Target, small ribosomal subunit protein bS6 from a Chloroflexota bacterium: MRDYELVLLVSPQVADEDVPGVMAKVTEYVADRGGEVGKVNPWGRRRLAYHIDDFEEATYVQANFKLDPEHTKQLVANLEISEDVIRHLLVKIDS

Starting binder, a nanobody (VHH): QVQLVESGGGLVQAGGSLRLSCAASGRTFLIDADAWFRQAPGKEREFVAAVIDDDITLYADSVKGRFTISRDNAKNTVFLQMNSLKPEDTAVYYCAAALGGSGVFITDDDVYWGQGTQVTVSS

Backbone model:
């Protein structure tokens, strides 16, 4: 398993009370694949430095997790088709 | 084709500072995430810092508080300000840009890489 860090930029059209559910899809995927979910940190709504799809803000959520590298491509694919996630940053943080 | 060119490396004494620059060409990555990685001799390439948009930054624990990543979108340039340098920061530093509109830095196939710039920190 490897260590990863994920930041999601969640659409501002998603209500604040629904944002944990957006990250929960990721953490449930990780757990279902035998990974380990670490800390999940909501960062709140923030103004974007430049607009994404005409949005001026996004809701940021950060998480750390361990996952076998073989499951990362499907995780990325799931994020890319999500209508609630407007951007993501996924980094392998261990070497 | 996206091309990345690093500059600003060199020899510096411990406690010193360097500022790395990464000039990009190819014009399609302005909305992509950018990162810095480094590789010391005999070690695997390791993550240093990443930025998506001007507000989202991540840092390796070993550099937090000492290094700052920034981006100038108008000039297609990414910077790494390195302060309080230590001998263990000695490495070749690589600029990286993620493919597509999202910031994925998990395999070499996801990423455009620069040629690297040497940073040597003497004790």
């Amino acid at each position: 398993m490897r260590d990863y860090e994920l930041v999601l930029l969640v659409s501002p059209q998603v209500a604040d009370e629904d944002v944990p559910g957006v990250m929960a899809k990721v953490t449930e995927y990780v757990a279902d694949r035998g990974g380990e979910v670490g800390k999940v940190n909501p960062w709140g709504r923030r103004r974007l430095a430049y607009h994404i799809d005409d949005f001026e803000e996004a809701t940021y959520v950060q998480a750390n997790f361990k996952l076998d590298p073989e499951h990362t491509k499907q995780l990325v694919a799931n994020l890319e088709i999500s209508e609630d996630v407007i951007r993501h940053l996924l980094v392998k943080i261990d070497s | 084709q996206v091309q990345l060119v690093e500059s600003g490396g060199g020899l510096v004494q411990a406690g010193g500072s360097l500022r790395l620059s990464c000039a990009a060409s190819g014009r399609t990555f302005l909305i992509d995430a950018d990162a810095w990685f480094r590789q010391a001799p005999g070690k695997e390439r390791e993550f240093v810092a990443a930025v998506i948009d001007d507000d989202i930054t991540l840092y390796a624990d070993s550099v937090k508080g000492r290094f700052t990543i920034s981006r100038d979108n108008a000039k297609n340039t990414v910077f790494l300000q390195m302060n309080s340098l230590k001998p263990e920061d000695t490495a070749v530093y690589y600029c990286a840009a993620a493919l597509g509109g999202s910031g994925v830095f998990i395999t070499d196939d996801d990423v455009y890489w620069g040629q690297g710039t040497q940073v040597t920190v003497s004790s």

The site is a face of the target's β-sheet that includes Val7, Leu9, Tyr60 and the strand from Arg87 to Lys92, flanked by a helix and a loop. The nanobody meets it mainly through two loops, CDR2 and CDR3. Numbering is sequential along each chain, rather than by an antibody scheme.

All structures and binding changes here are computed predictions, not observations. Each trial mutates the running best, initially the starting binder, and is compared with it. Mutated residues are always the binder's, and the partners they touch are the target's.

## Trial 1

In CDR2, Asp53 grazes the target's Leu48–Tyr50 loop, while Leu58 rests on Glu5, Val7 and Leu89. What does D53Y/L58N do?

Prediction: The variant ranks far worse, with no reliable placement on the target. Polar asparagine may suit the mostly nonpolar patch poorly, though the tyrosine could also contribute.

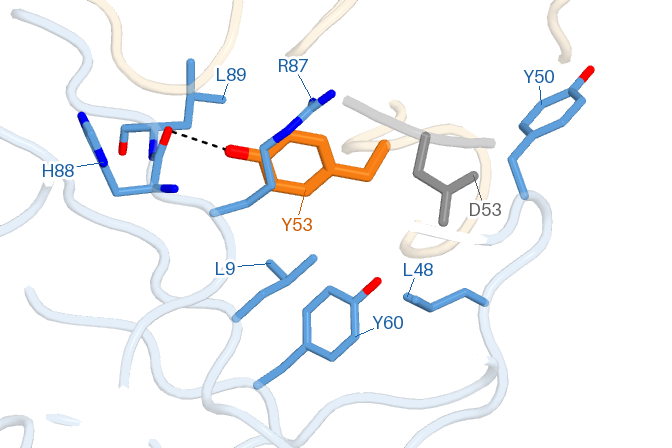
D53Y near the target's Leu48, Tyr50 and Arg87, with the old side chain gray, the new one orange and target residues blue. Only one of the repeated predictions is pictured each time, with dashes for its possible hydrogen bonds; only those that persist from model to model count as bonds in the text.

## Trial 2

Ala33 in CDR1 has no consistent target contact, whereas Leu58 covers Glu5, Val7 and Leu89. How does A33S/L58P fare?

Prediction: Predicted affinity falls sharply, and the binding pose is uncertain. Proline lacks leucine's reach and could distort the backbone, but the two mutations cannot be separated.

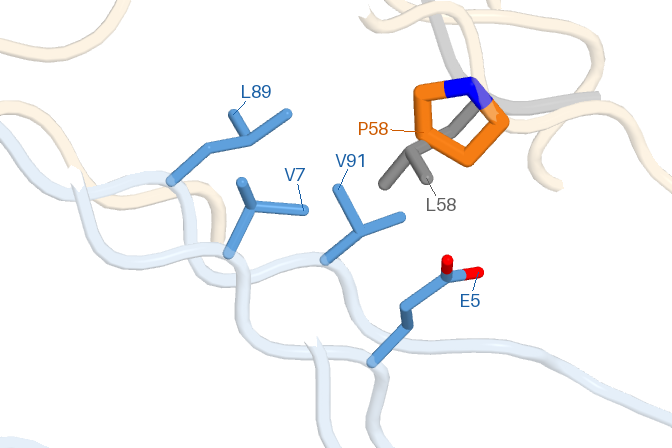
L58P beside the target's Glu5, Val7 and Leu89.

## Trial 3

Ile56 in CDR2 touches Val7, Leu9 and Tyr60, and Ile106 in CDR3 touches Tyr4, Leu90 and Val91. What follows from I56M/I106V?

Prediction: Predicted binding is essentially unchanged. Met56 keeps Tyr60 but trades its other partners for Trp43 and Arg46. Val106 gives up Val91, and the binder's Leu58 loses Leu89. Gains and losses may cancel.

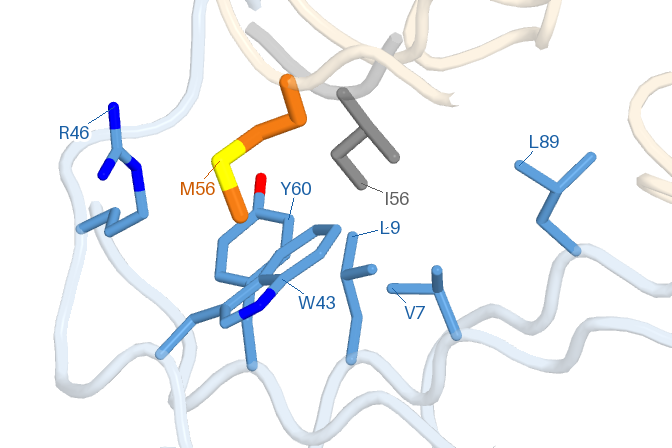
I56M among the target's Val7, Trp43, Arg46 and Tyr60.

## Trial 4

Neither Leu30 nor Ala33, both in CDR1, touches the target consistently. What is the effect of L30F/A33V?

Prediction: This is a poorer predicted binder, without a dependable pose. Contacts do not explain the result, though larger side chains might disturb the loop's shape.

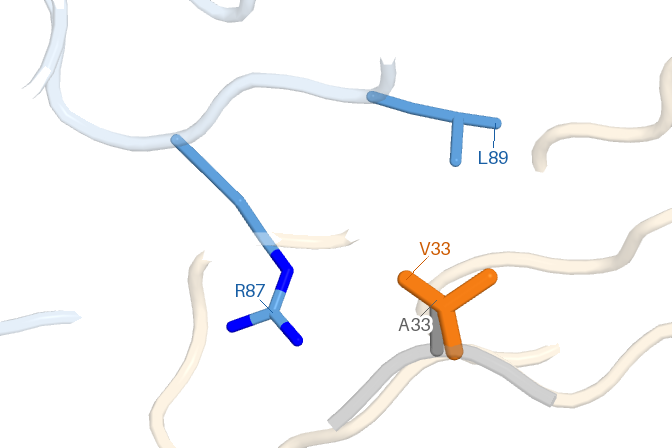
A33V with the target's Arg87 and Leu89.

## Trial 5

Ile106 lies against Tyr4, Leu90 and Val91. How does I106W compare?

Prediction: The mutation is predicted to be damaging, and the complex cannot be modelled with confidence. Tryptophan's double ring is probably too bulky for this spot.

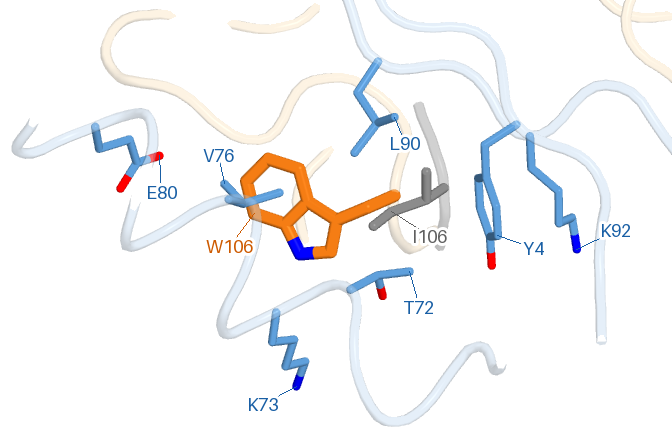
I106W overlaid on the running best's pose, near the target's Tyr4, Val76 and Leu90.

## Trial 6

Leu58 contacts Glu5, Val7 and Leu89, while Val104 in CDR3 meets Val76 on the helix. What comes of L58N/V104M?

Prediction: Predicted binding is greatly reduced, and no trustworthy pose emerges. Asn58 now appears in two steep declines, which points to the loss of leucine without isolating it.

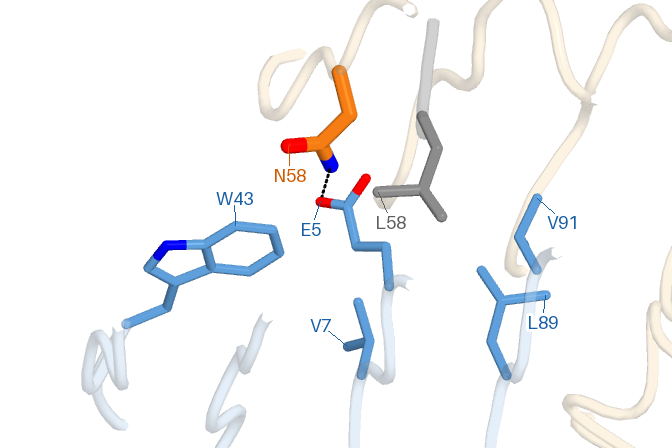
L58N near the target's Glu5, Val7 and Leu89.

## Trial 7

Ile56 sits on Val7, Leu9 and Tyr60, and Ile106 on Tyr4, Leu90 and Val91. What happens when I56V/I106V shortens both?

Prediction: The pair is predicted to be tolerated, without benefit. Val56 loses Leu9, Val106 exchanges Val91 for Thr72, and the binder's Asp32 gains a salt bridge with Arg87. Valine apparently preserves enough nonpolar contact at both positions.

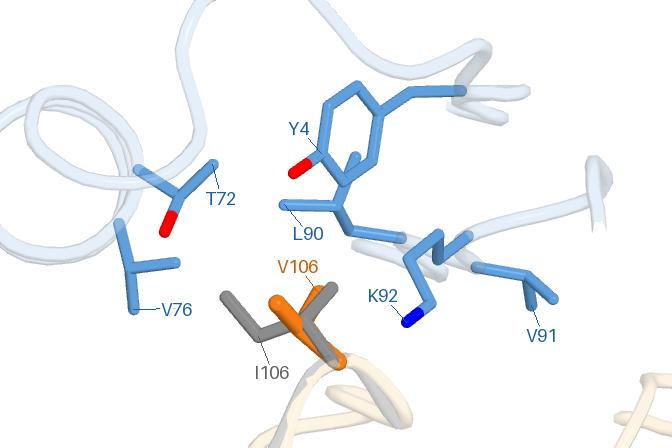
I106V beside the target's Tyr4, Thr72 and Leu90.

## Trial 8

Val104 touches Val76, and Ile106 touches Tyr4, Leu90 and Val91. How does the more polar V104T/I106D perform?

Prediction: It ranks about the same. Thr104 keeps Val76, adds Leu90 and hydrogen-bonds to His88, while Asp106 only brushes Lys92. The binder's Asp32 again pairs with Arg87. New polar contacts may offset the packing lost at 106.

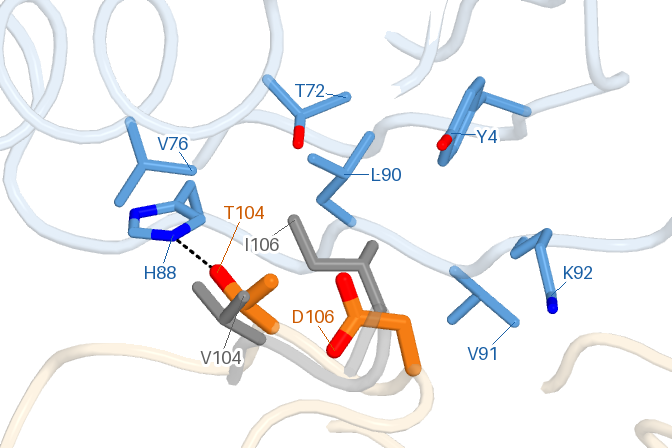
V104T/I106D among the target's Val76, His88, Leu90 and Lys92.

## Trial 9

Leu58 lies over acidic Glu5 and nonpolar Val7 and Leu89. What does L58K bring?

Prediction: Predicted affinity drops steeply, with no credible pose. This single mutation shows that position 58 is sensitive in itself. Placing a charge against Val7 and Leu89 probably costs more than pairing with Glu5 could repay.

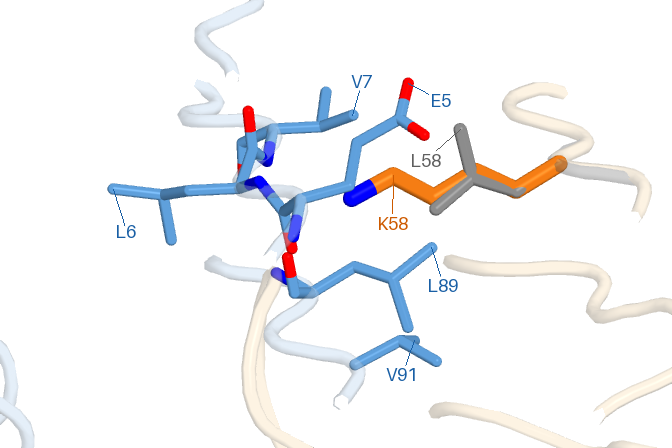
L58K overlaid on the running best's pose, near the target's Glu5, Val7 and Leu89.

## Trial 10

In CDR2, Ala50 rests on Leu89 and Asp53 skims the Leu48–Tyr50 loop. Where does A50D/D53K rank?

Prediction: It ranks far worse and has no well-defined placement. Asp50 would press a charge against Leu89, and Lys53 might repel the nearby Arg87. Either could be responsible.

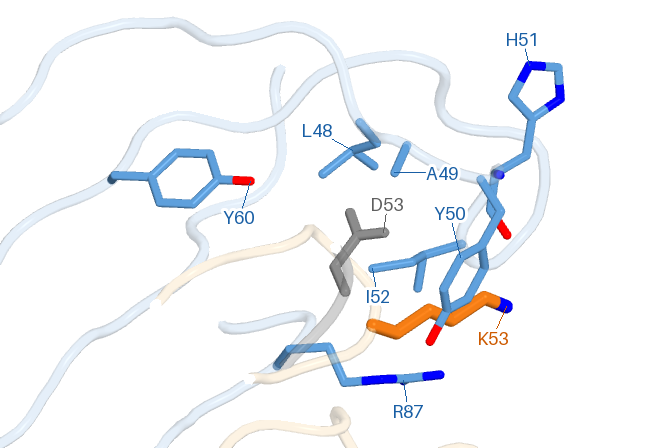
D53K overlaid on the running best's pose, near the target's Tyr50 and Arg87.

## Trial 11

Asp53 lightly touches the Leu48–Tyr50 loop. Phe105 in CDR3 covers Leu89 and Val91, and its backbone hydrogen-bonds to those of Leu90 and Lys92. What results from D53T/F105Y?

Prediction: The variant is a much poorer predicted binder, with an unresolved pose. Tyrosine's hydroxyl may be buried without a partner, although a role for Thr53 cannot be excluded.

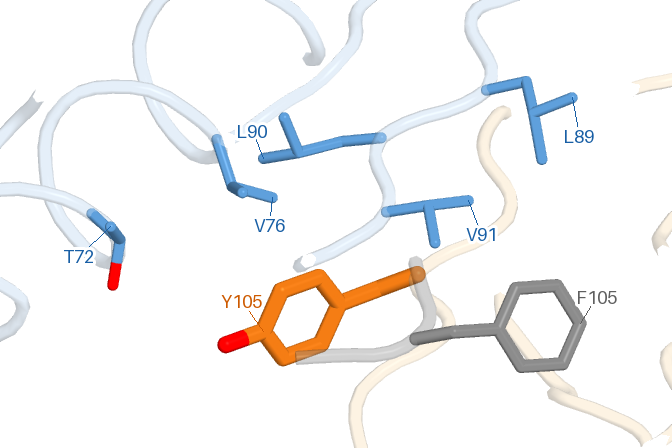
F105Y overlaid on the running best's pose, beside the target's Leu89 and Val91.

## Trial 12

Asp54 in CDR2 makes only glancing contact with Ala49, while Ile106 meets Tyr4, Leu90 and Val91. What does D54P/I106T change?

Prediction: Predicted binding is improved, and both mutations enter the running best. Pro54 settles against Ala49 and Tyr50, and Thr106 retains Tyr4 and Leu90. Proline may add packing and stiffen the CDR2 turn, but neither mutation is tested alone.

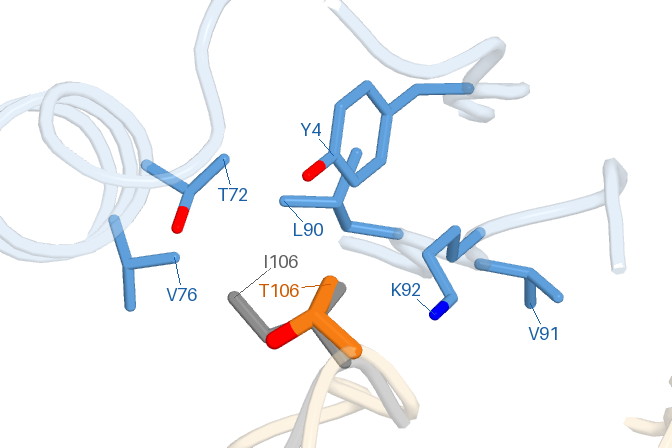
I106T beside the target's Tyr4, Leu90 and Val91.

## Trial 13

In the running best, Asp32 of CDR1 forms a salt bridge with Arg87. How does D32W fare?

Prediction: Predicted affinity holds about level. Trp32 spreads over Leu9, Arg87, His88 and Leu89, and the binder's Asp53 gains hydrogen bonds. However, the salt bridge disappears, Ala50 of the binder loses Leu89, and Pro54 loses Tyr50. The exchange appears roughly even.

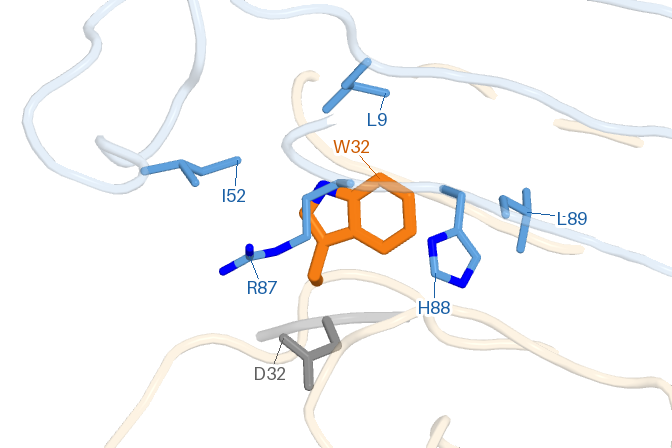
D32W among the target's Leu9, Arg87, His88 and Leu89.

## Trial 14

Asp53 now just brushes Arg87, and Leu58 still touches Glu5, Val7 and Leu89. What is the effect of D53A/L58M?

Prediction: Both mutations together are predicted to be tolerated, with no gain. Ala53 grazes the target's Ile52, while Met58 keeps Glu5 and Leu89 and swaps Val7 for Val91. Flexible, nonpolar methionine seems a fair substitute for leucine, and aspartate looks dispensable at 53.

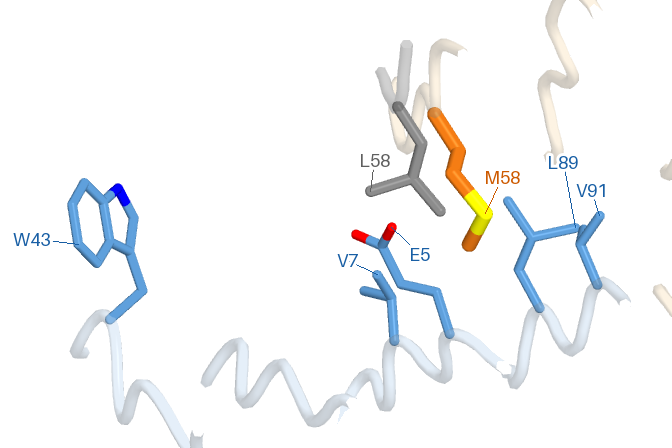
L58M beside the target's Glu5, Leu89 and Val91.

## Trial 15

The binder's Ile52 in CDR2 contacts Leu89, and Val104 contacts Val76. How does I52M/V104T compare?

Prediction: Predicted affinity rises, making this the running best. Met52 reaches both His88 and Leu89, and Thr104 gives up Val76 but hydrogen-bonds to His88. The binder's Ser102 also gains hydrogen bonds to His88, and Asp55 gains one to Tyr60. Closer engagement of His88 is a plausible cause, though the credit cannot be divided between the mutations.

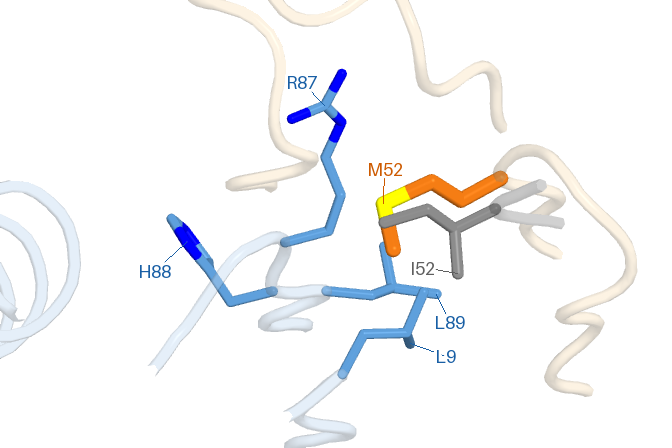
I52M near the target's Arg87, His88 and Leu89.

## Trial 16

Gly103 in CDR3 pairs with the target's strand through backbone hydrogen bonds to His88 and Leu90. What does G103E do?

Prediction: Predicted binding is reduced. Glu103 touches Leu89 and keeps the Leu90 bond, but the His88 bond goes, as do Ser102's hydrogen bonds to that residue. The binder's Ala50 also loses Leu89. An added side chain probably crowds this close approach.

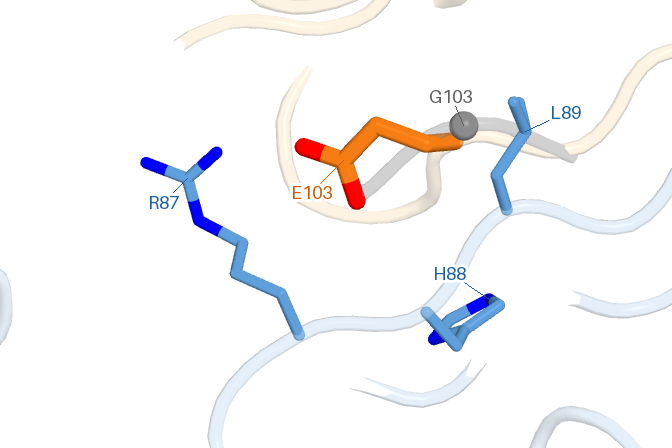
G103E beside the target's Arg87, His88 and Leu89.

## Trial 17

Leu58 remains against Glu5, Val7 and Leu89. What follows from L58Y?

Prediction: It is predicted to be severely damaging. Tyr58 keeps all three partners and adds Trp43 and Gln62, yet the binder's Pro54, Asp55 and Ser102 each lose a contact. The large ring may push neighbouring parts of the interface out of position, so a wider reach need not mean a better fit.

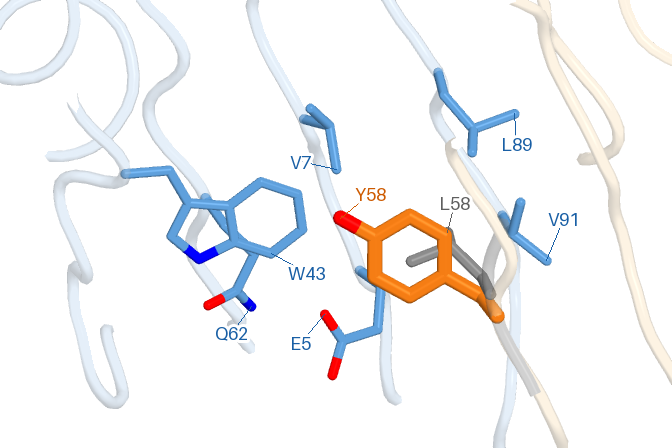
L58Y among the target's Val7, Trp43, Gln62 and Leu89.

## Trial 18

Gly103 hydrogen-bonds to the backbones of His88 and Leu90. How does the nonpolar substitution G103V perform?

Prediction: The variant ranks worse. Val103 keeps both bonds and touches Leu89, but the binder's Ala50 again loses Leu89. Since charged and nonpolar replacements both rank lower, the likely problem is limited room or the loss of glycine's backbone freedom.

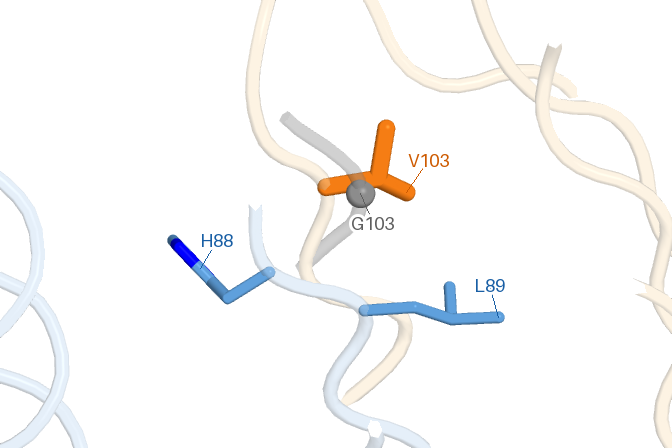
G103V beside the target's His88 and Leu89.

## Trial 19

Ile56 contacts Val7, Leu9 and Tyr60. What does I56V do by itself?

Prediction: The mutation is predicted to be advantageous and joins the running best. Val56 keeps Val7 and Tyr60 but releases Leu9. The binder's Asp53 gains a hydrogen bond to Tyr50, Asp55 settles against Tyr60 and Asp32 against Arg87, while Pro54 loses the target's Ile52 and Asp109 its salt bridge with Lys73. The smaller side chain may let CDR2 seat more closely. Trial 7 shows no gain from it alongside I106V, so the benefit seems to depend on context.

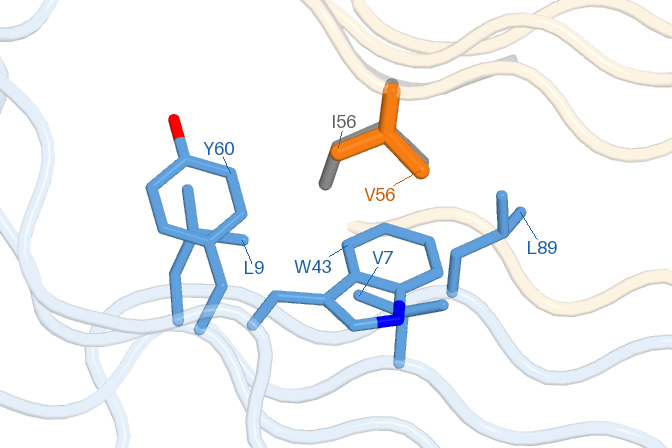
I56V near the target's Val7, Leu9 and Tyr60.

## What the target wants

The best design overall carries I52M/D54P/I56V/V104T/I106T. It is a far better predicted binder than the start, with a confidently modelled interface.

Final sequence: QVQLVESGGGLVQAGGSLRLSCAASGRTFLIDADAWFRQAPGKEREFVAAVMDPDVTLYADSVKGRFTISRDNAKNTVFLQMNSLKPEDTAVYYCAAALGGSGTFTTDDDVYWGQGTQVTVSS

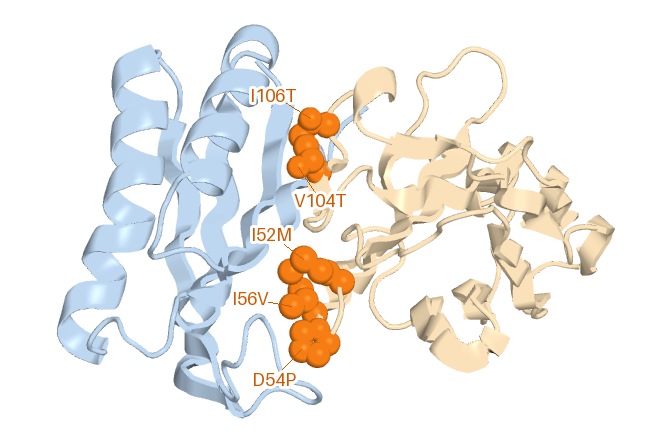
The final complex, with the target pale blue, the binder pale orange and side chains that differ from the start as orange spheres.

The predictions favor a CDR3 that pairs backbone to backbone with the target's His88, Leu90 and Lys92, using glycine at binder position 103 and phenylalanine at 105. Around the target's Val7, Leu89 and Val91, they favor nonpolar side chains of fitting size: leucine or methionine at 58 and valine at 56, alongside Ala50 and the framework's Phe47.

Met52 and Thr104 engage the target's His88, while Pro54 rests on the Leu48–Tyr50 loop, though support for each comes only from paired mutations. Position 106 accepts small or medium side chains, including polar ones. At the rim, the binder's Asp32 and Glu44 form salt bridges with Arg87 and Arg2, and Asp53 and Asp55 hydrogen-bond to Tyr50 and Tyr60, although at least Asp32 and Asp53 appear replaceable.

The predictions argue most clearly against lysine or tyrosine at 58, glutamate or valine at 103, and tryptophan at 106. Asparagine or proline at 58, aspartate at 50, tyrosine at 105, tyrosine, lysine or threonine at 53, and added bulk at 30 and 33 are also suspect, on the weaker evidence of paired mutations.